The starting design is a 126-residue nanobody, modelled with its CDR2 and CDR3 loops against a largely helical patch of GemA, a regulatory protein from Burkholderiales.

Target: MANHTAAIHILKTKLRLDDDAYRGLLADVVGKRSCSDMSADELLTVRGHLERLVKSYGLPVDGVTRRRRMSPEQFAAARKGLSPRERKVWALWNNLGRAGLVNDTSDRALDHYVGRQVHVSALRFCTGAQLDTLIESLKAWLGRAPK

Starting design: QVQLQESGGGLVQAGGSLRLSCAASGNSKLGLIVGWYRQAPGKERELVASILLQVITYYADSVKGRFTISRDNAKNTVYLQMNSLKPEDTAVYYCAASGGGGGFFGPGDEEAYAYWGQGTQVTVSS

Here is the predicted structure of the unmutated complex.
């Protein structure tokens, strides 16, 4: 959490954003004008947005922790609070992405799949039985992939 | 509601220079990001240059070192200085501006530019 706010301020400086432009950008992205009012998810969203802008303008990202490809430790930290079954669902979903069976492996795409399969709006609302259903569905899908 | 008007186009000999201007009119200020696009007959529209606020710039490889984008907030205007022009630079040049920063991930994100000018013709003769 503290690292996201520090990274956001480094990215603000790299982009030469004055305070009005910075606050306007935050409001456009997450509806809030200060990092102190943001959830961890909102901070992550803002950070990701600013990192993409920095990269797209060819600016160096040194001094900011990058999330382009997470280390195993960073991935575990980002998944902190997920149950073992939820982590299994994510692992299978990412395997489908690597296999080319799913083009969009975002949180939103997974939640949409969850909604189609077990009729709840997001992974975090699944019961253990619903998670087991998802796990078996994803295993079956991955098992149908050509080799 | 930003209305953009390009000016400064015309006919010029190869090796010559032109300066394009893009002014926002009405009560609206230019957004965070302004870009210049160009479209030659029969080709897809391509990004030429982009500026974030007044300092951070991007240039297509084909124009680096020859074109310079700049922004004058007092005049609510963005400029494209085009030097060492080549026949290949012949195109209609469009100014485009972001509406806000939230849907914009970089200069090449054409769909995120909310406002577009009508274009100005640049013709470079041999």
């Amino acid at each position: 959490m503290a690292n996201h706010t520090a990274a956001i301020h480094i990215l603000k400086t790299k982009l030469r954003l004055d305070d009005d432009a910075y606050r306007g950008l935050l409001a456009d992205v997450v509806g809030k004008r200060s990092c102190s009012d943001m959830s961890a998810d909102e901070l992550l969203t803002v950070r990701g947005h600013l990192e993409r802008l920095v990269k797209s303008y060819g600016l160096p990202v040194d001094g900011v922790t990058r999330r382009r490809r997470m280390s195993p430790e960073q991935f575990a930290a980002a998944r902190k609070g997920l149950s073992p079954r939820e982590r299994k669902v994510w692992a299978l979903w990412n395997n489908l992405g690597r296999a080319g069976l799913v083009n969009d492996t975002s949180d939103r795409a997974l939640d949409h799949y969850v909604g189609r399969q077990v009729h709840v709006s997001a992974l975090r609302f699944c019961t253990g039985a619903q998670l087991d259903t998802l796990i078996e569905s994803l295993k079956a899908w991955l098992g149908r992939a050509p080799k | 509601q930003v209305q953009l008007q390009e000016s400064g186009g015309g006919l010029v000999q190869a090796g010559g220079s032109l300066r394009l201007s893009c002014a926002a009119s009405g009560n609206s200020k230019l957004g965070l990001i302004v870009g210049w696009y160009r479209q030659a007959p029969g080709k897809e529209r391509e990004l030429v240059a982009s500026i974030l606020l007044q300092v951070i710039t991007y240039y297509a490889d084909s124009v680096k070192g020859r074109f310079t984008i700049s922004r004058d907030n007092a005049k609510n205007t963005v400029y494209l200085q085009m030097n060492s022009l080549k026949p290949e630079d012949t195109a209609v040049y469009y100014c485009a501006a972001s509406g806000g920063g939230g849907g914009f991930f970089g200069p090449g994100d054409e769909e995120a530019y909310a406002y577009w000018g009508q274009g100005t013709q640049v013709t470079v003769s041999s």

Residues are numbered sequentially along each chain, not by an antibody scheme. In the binder's CDR2, Ser50 hydrogen-bonds to GemA's Tyr57, while Leu52, Ile56 and Tyr58 pack around that same tyrosine and Leu53 rests on target Leu17 and Ala21. In CDR3, the backbones of Gly101 and Phe104 supply hydrogen bonds to target Asp28 and His49, Phe105 leans on target Arg52, and Pro107 covers target Ser56 and Tyr57.

All structures and binding outcomes here are computed, not measured. Each mutant is built from, and compared with, the best design so far, called the reference.

In what direction, if any, would Phe104Trp move binding to GemA?

Prediction: Downward. The binder's Phe104 hydrogen-bonds through its backbone to target His49, but with tryptophan there the nanobody cannot be placed reliably. The larger ring may be hard to accommodate, though without a trustworthy structure that is a guess. The starting design remains the reference.

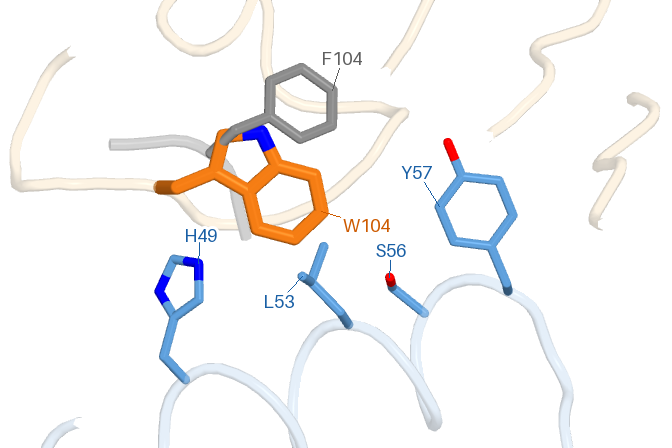
Phe104Trp laid onto the earlier pose, with the old side chain in gray, the new one in orange, and target His49, Leu53, Ser56 and Tyr57 in blue. In every panel, a dashed line is a polar contact in that particular model; the discussion ignores those that don't recur across predictions.

Can you tell me how binding shifts, if at all, with Leu53Phe/Phe105Tyr?

Prediction: It shifts upward. The binder's Phe53 keeps leucine's contacts with target Leu17 and Ala21 and also reaches Asp18. Tyr105 still rests on target Arg52 and adds a backbone hydrogen bond to Ser56. Elsewhere, binder Leu32 meets target Leu25, and the Gly102 backbone bonds to target Asp28. Broader coverage plausibly explains the gain, but neither substitution can claim it alone. Both carry forward.

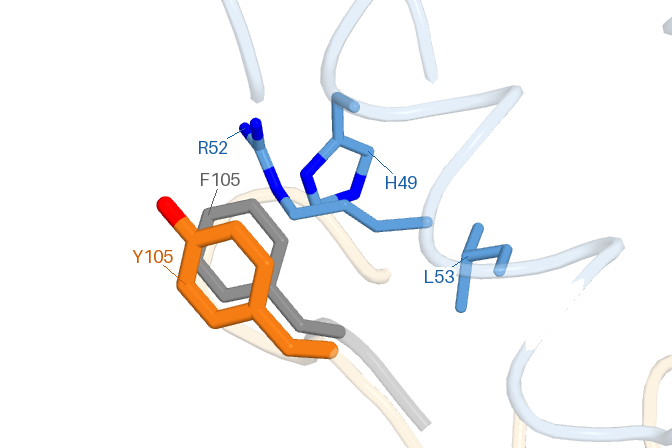
Phe105Tyr beside target His49, Arg52 and Leu53.

Is Ile56His a neutral change as far as binding goes?

Prediction: Yes, roughly neutral. In CDR2, Ile56 lies against target Leu15, Arg16, Tyr57 and Leu59. Histidine gives up Arg16 but hydrogen-bonds to the backbone of target Lys14, while binder Phe104 picks up target Leu53. The gains and loss appear to cancel, and the reference keeps isoleucine.

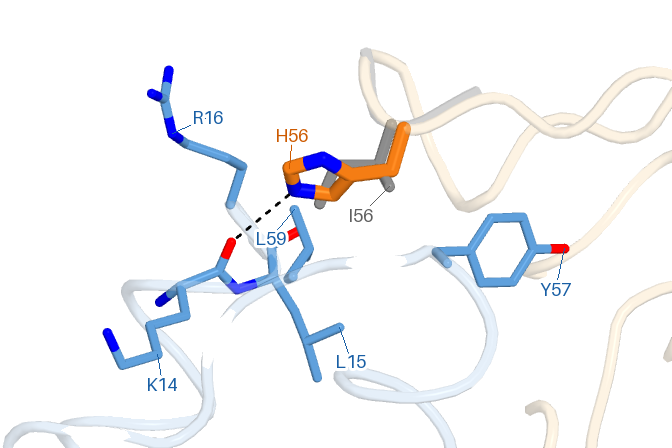
Ile56His among target Lys14, Leu15, Arg16, Tyr57 and Leu59.

True or false: compared with the reference, Tyr58Val changes binding very little?

Prediction: False; binding deteriorates. Valine in this CDR2 position still touches target Tyr57, but the nanobody shifts, and its Glu111 comes against target Lys88. A short, branched side chain may lack the reach to support the same fit. The substitution is dropped.

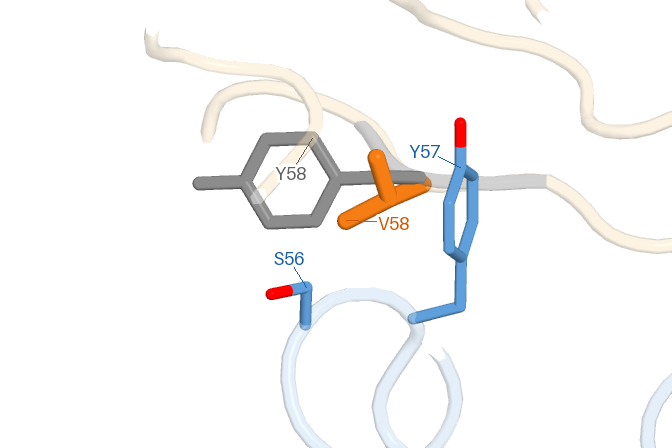
Tyr58Val near target Ser56 and Tyr57, with the old binder laid onto the new pose.

Would Gly101Met be preferred over the reference for engaging GemA?

Prediction: Yes, it should bind better. This CDR3 residue keeps its backbone hydrogen bonds to target Asp28 and His49, and now also packs against target Asp28 and Leu53. As the pose adjusts, binder Leu32 reaches target Leu17 and Tyr105 hydrogen-bonds to target Arg52, although Gly102 loses its bond to Asp28. Flexible, nonpolar methionine probably fills space that glycine leaves empty. Met101 joins the reference.

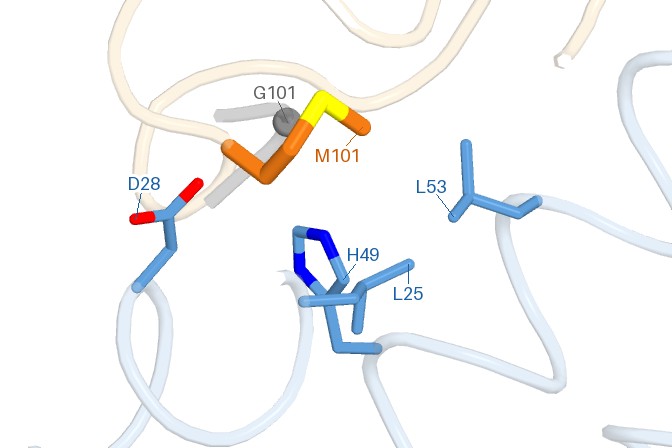
Gly101Met near target Leu25, Asp28, His49 and Leu53, shown in the new pose.

I'm worried Ala112His might wreck binding. Should I be?

Prediction: Yes, binding is expected to worsen. Either residue at this CDR3 position makes a backbone hydrogen bond to target Asn94, outside the main patch. Binder Met101 and Phe104 gain packing, but Met101 loses its bond to target Asp28, Ser50 its packing on target Tyr57, and Leu32 its contact with target Leu17. Those losses may outweigh the gains, and alanine stays.

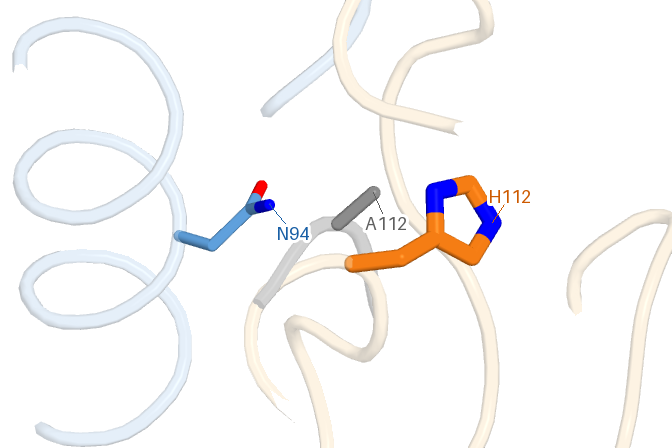
Ala112His next to target Asn94.

Which way, if any, would Gly99Ala move binding?

Prediction: Downward. In CDR3, Gly99 only grazes target Asp28. Alanine instead meets target Asn94 and makes a backbone hydrogen bond to Arg98, in a shifted pose where binder Leu32 and Ser50 no longer pack against target Leu17 and Tyr57, respectively. Again, outlying contacts seem poor compensation for central ones. Glycine is retained.

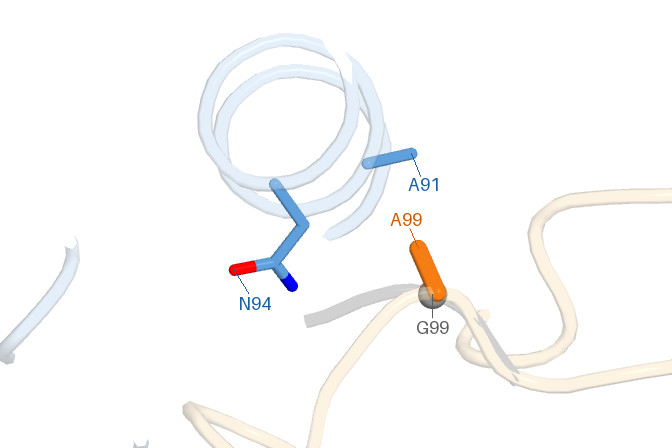
Gly99Ala near target Ala91 and Asn94, shown in the new pose.

How does binding shift, if at all, with the Ser50Ile mutant?

Prediction: It shifts sharply downward. The binder's Ser50 both hydrogen-bonds to and packs against target Tyr57. Isoleucine removes the hydroxyl and adds branched bulk, and no dependable binding pose emerges. This suggests a tight spot suited to a small polar side chain. Serine stays.

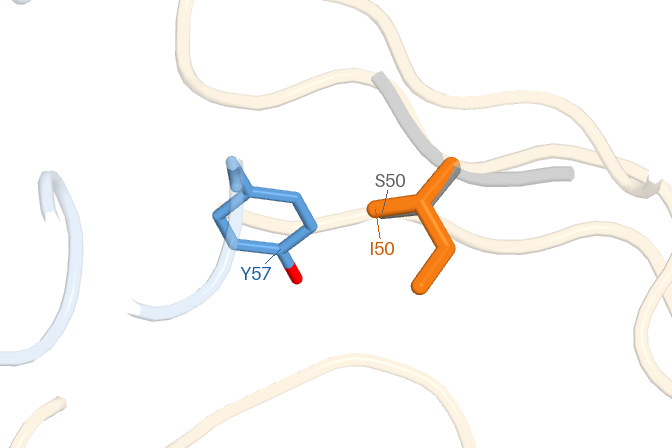
Ser50Ile beside target Tyr57.

Is Tyr58Lys neutral for binding?

Prediction: No, it's beneficial. Lysine preserves this CDR2 position's packing on target Tyr57 and adds a hydrogen bond to the backbone of target Ser56. The pose moves, and binder Tyr105 loses its bond to target Arg52. Unlike valine, lysine offers a long hydrocarbon stem ending in a hydrogen-bond donor, which probably suits a site with a ring beside accessible backbone. Lys58 carries forward.

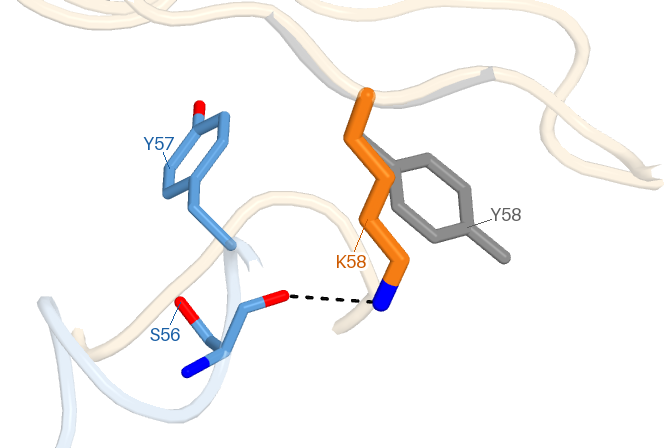
Tyr58Lys near target Ser56 and Tyr57, shown in the new pose.

True or false: Ile33Gly/Phe53Trp makes very little difference to binding?

Prediction: False; binding improves. In CDR1, Ile33 only brushes target Leu53 and Tyr57, and glycine makes no lasting contact. In CDR2, Trp53 lets go of target Leu17 but stays on Asp18 and Ala21 and hydrogen-bonds to Asp18, presumably through the ring NH that phenylalanine lacks.

Meanwhile, binder Met101 trades target His49 and Leu53 for Ala21 and Gly24, and Gly102 regains its backbone bond to target Asp28. The tryptophan bond is an attractive explanation, but the two substitutions are not tested separately. Both enter the reference.

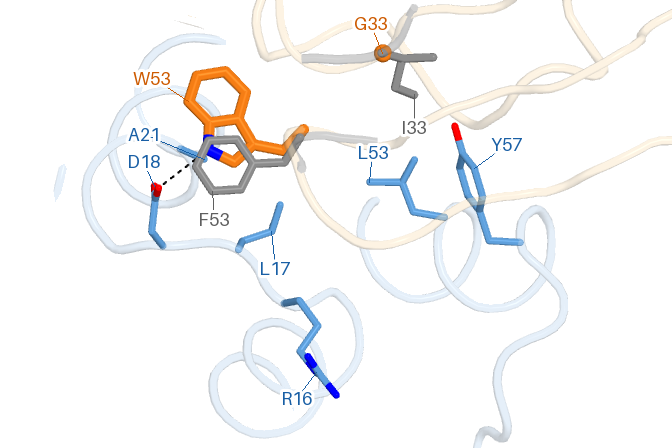
Ile33Gly/Phe53Trp with target Arg16, Leu17, Asp18, Ala21, Leu53 and Tyr57.

Would Ile56Val/Gly102Asn be preferred over the reference?

Prediction: No, the reference is expected to bind better. Val56 touches the same target residues as isoleucine. In CDR3, Gly102's backbone bond to target Asp28 gives way to a bond from asparagine to that residue's backbone, plus packing on Asp28 and Val29. Binder Trp53, however, stops packing against target Asp18. The contacts don't settle which substitution is responsible, and neither is kept.

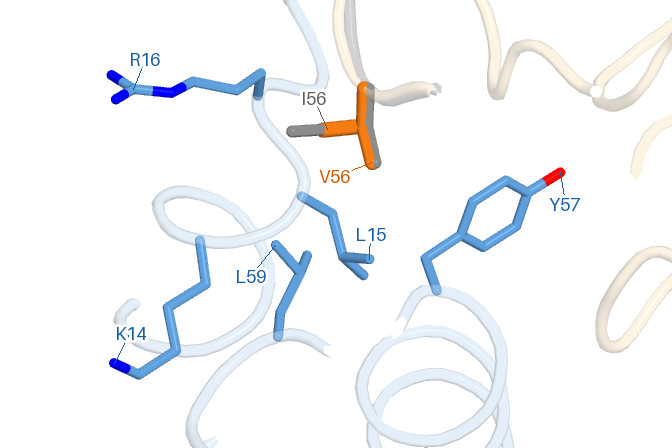
Ile56Val among target Lys14, Leu15, Arg16, Tyr57 and Leu59.

Should I worry that Leu32Phe might wreck binding?

Prediction: Yes, binding should be far worse. In CDR1, Leu32 now only skims target Leu17, Leu25 and Leu53. Phenylalanine packs against Leu25, and the nanobody changes position. The ring may win its contact by displacing the binder from a better fit, so the reference keeps leucine.

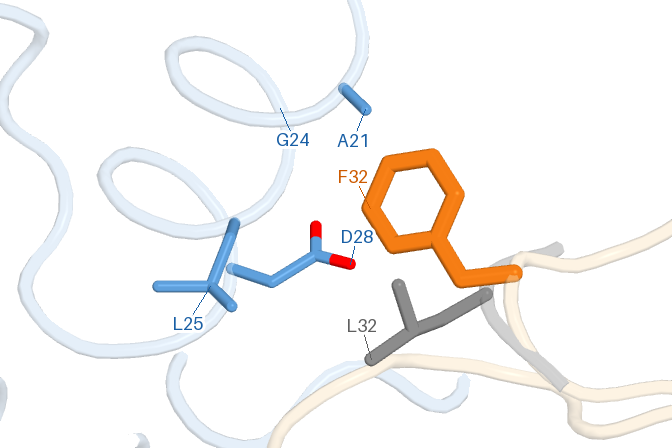
Leu32Phe near target Ala21, Gly24, Leu25 and Asp28, shown in the new pose.

In what direction, if any, would Leu52Ser/Gly103Pro move binding?

Prediction: Steeply downward. In the reference, Leu52 nestles against target Leu15 and Tyr57, while Gly103 hardly reaches target His49. The mutant has no reliable pose. Serine removes nonpolar surface from CDR2 and proline restricts the CDR3 backbone, so either could be at fault. Both are discarded.

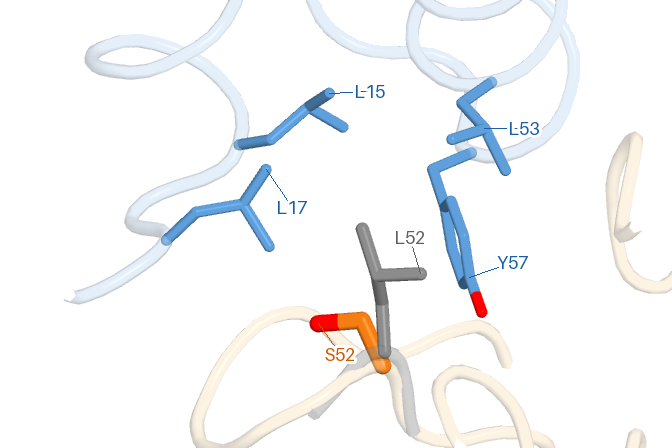
Leu52Ser with target Leu15, Leu17, Leu53 and Tyr57.

Can you say how binding shifts, if at all, with Leu32Pro/Gly106Glu?

Prediction: It shifts far downward. Proline loses Leu32's faint contacts, while in CDR3 glutamate presses on target Ser56, which Gly106 merely grazes. In the altered pose, binder Leu52 leaves target Leu15 for Leu53, and Trp53 loses both its bond and its packing with target Asp18, meeting Leu17 instead. Disturbing CDR2 probably contributes, whichever substitution causes it. The reference stands.

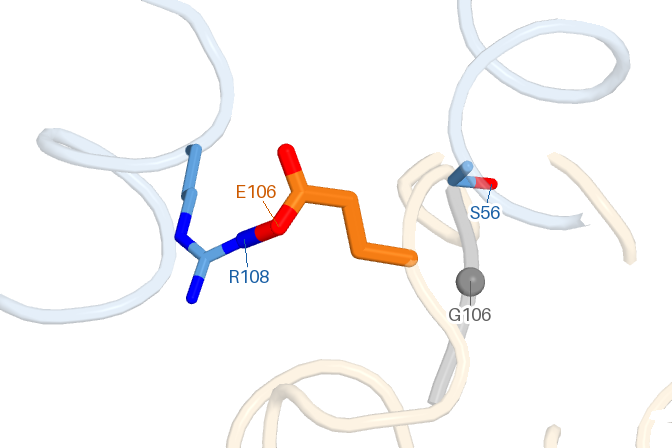
Gly106Glu near target Ser56 and Arg108, shown in the new pose.

As far as binding goes, is Gly103Gln a neutral change?

Prediction: No, it's detrimental. Gly103 has only a glancing contact with target His49, and glutamine finds no stable partner. The contacts don't explain the drop, though CDR3 may need glycine's flexibility here. Glycine stays.

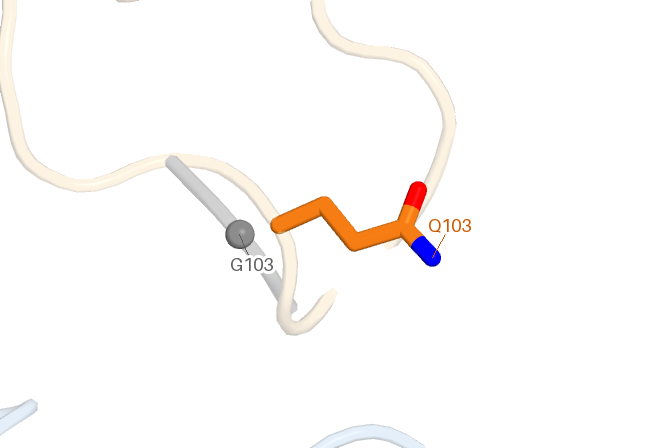
Gly103Gln in the new pose, with no target residue close enough to be drawn.

True or false: Ser50Tyr/Trp53Phe leaves binding about where it is?

Prediction: False; binding deteriorates severely. The substitutions replace the CDR2 side chains that hydrogen-bond to target Tyr57 and Asp18, and the complex can no longer be modelled with confidence. Earlier references accommodate Phe53, whereas Ser50Ile also leaves the pose uncertain, so bulk at position 50 is the likelier cause. Neither substitution is kept.

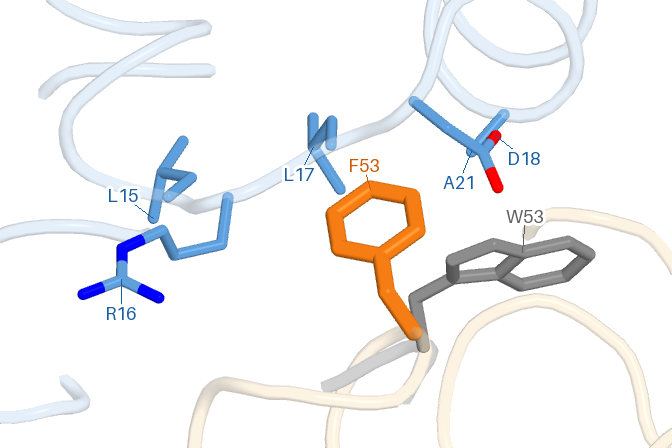
Trp53Phe laid onto the earlier pose, near target Leu15, Arg16, Leu17, Asp18 and Ala21.

Would Ile51His/Ile56Val engage GemA better than the reference?

Prediction: No, the reference should bind far better. Binder residue 51 scarcely meets target Tyr57 in either form, and Val56 keeps isoleucine's partners. Yet the pose changes, with Trp53 picking up target Leu17. These contacts don't account for so large a loss; histidine might disturb the packing that supports CDR2. The pair is dropped.

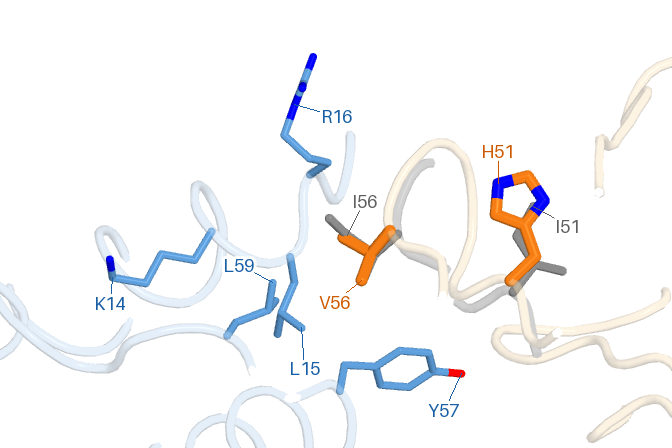
Ile51His/Ile56Val with target Lys14, Leu15, Arg16, Tyr57 and Leu59.

I'm concerned Ser50Ala/Ile56Met might ruin binding. Should I be?

Prediction: Yes, binding is expected to worsen greatly. In CDR2, Ala50 loses serine's hydrogen bond and nearly all contact with target Tyr57. Met56 holds on to target Leu15, Tyr57 and Leu59 but not Arg16, and the nanobody shifts. Since alanine adds no bulk, the serine hydroxyl itself may matter, although methionine could share the blame. The reference is unchanged.

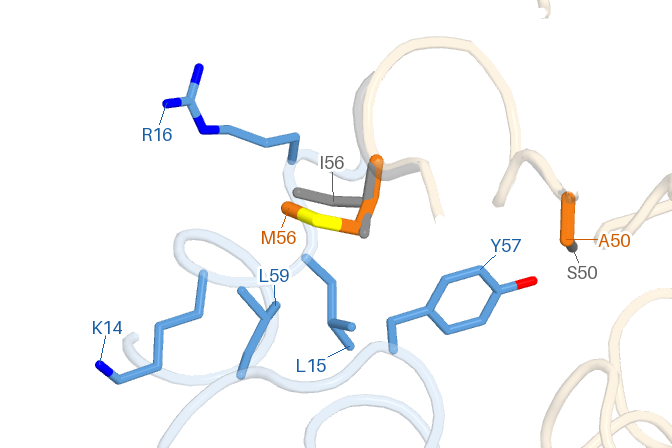
Ser50Ala/Ile56Met with target Lys14, Leu15, Arg16, Tyr57 and Leu59, shown in the new pose.

The best design overall is therefore the reference established by Ile33Gly/Phe53Trp. Relative to the start it carries Ile33Gly/Leu53Trp/Tyr58Lys/Gly101Met/Phe105Tyr, and it is predicted to bind far better, with a confidently modelled interface.

Final design: QVQLQESGGGLVQAGGSLRLSCAASGNSKLGLGVGWYRQAPGKERELVASILWQVITKYADSVKGRFTISRDNAKNTVYLQMNSLKPEDTAVYYCAASGGMGGFYGPGDEEAYAYWGQGTQVTVSS

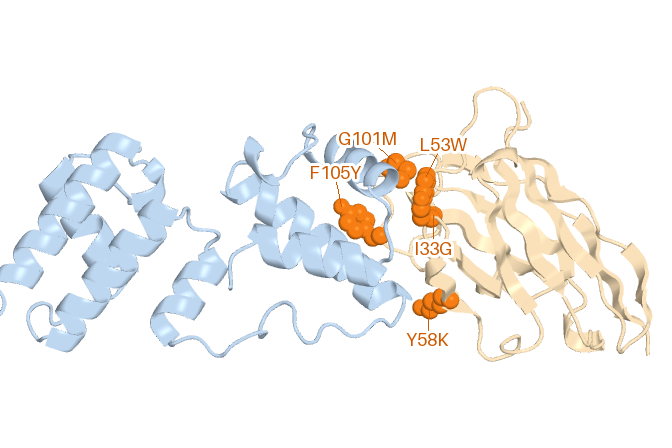
The whole final complex, with GemA in pale blue, the nanobody in pale orange, and side chains that differ from the start as orange spheres.

So what does GemA want from a binder? The predictions favor a CDR2 that surrounds target Tyr57: a small hydroxyl-bearing Ser50, nonpolar Leu52 and Ile56, and a long Lys58 that also bonds to the target's Ser56 backbone. Histidine is tolerated at binder position 56. At binder position 53, they favor a large aromatic that covers target Ala21 and can donate a hydrogen bond to Asp18.

In CDR3, the favored design has a flexible, nonpolar Met101 over target Ala21 and Gly24, with the backbones of Met101 and Gly102 bonding to target Asp28. The aromatic Phe104 and Tyr105 both bond to target His49, the first also packing on target Leu53 and Tyr57, the second on Arg52. Binder Pro107 adds further cover for Tyr57.

The predictions argue against replacing Ser50, enlarging Leu32 or Phe104, putting a short branched residue at 58 or histidine at 112, and adding side chains to Gly99 or Gly103. A new contact is worth judging by what happens around it, because several mutants gain one and still lose predicted binding.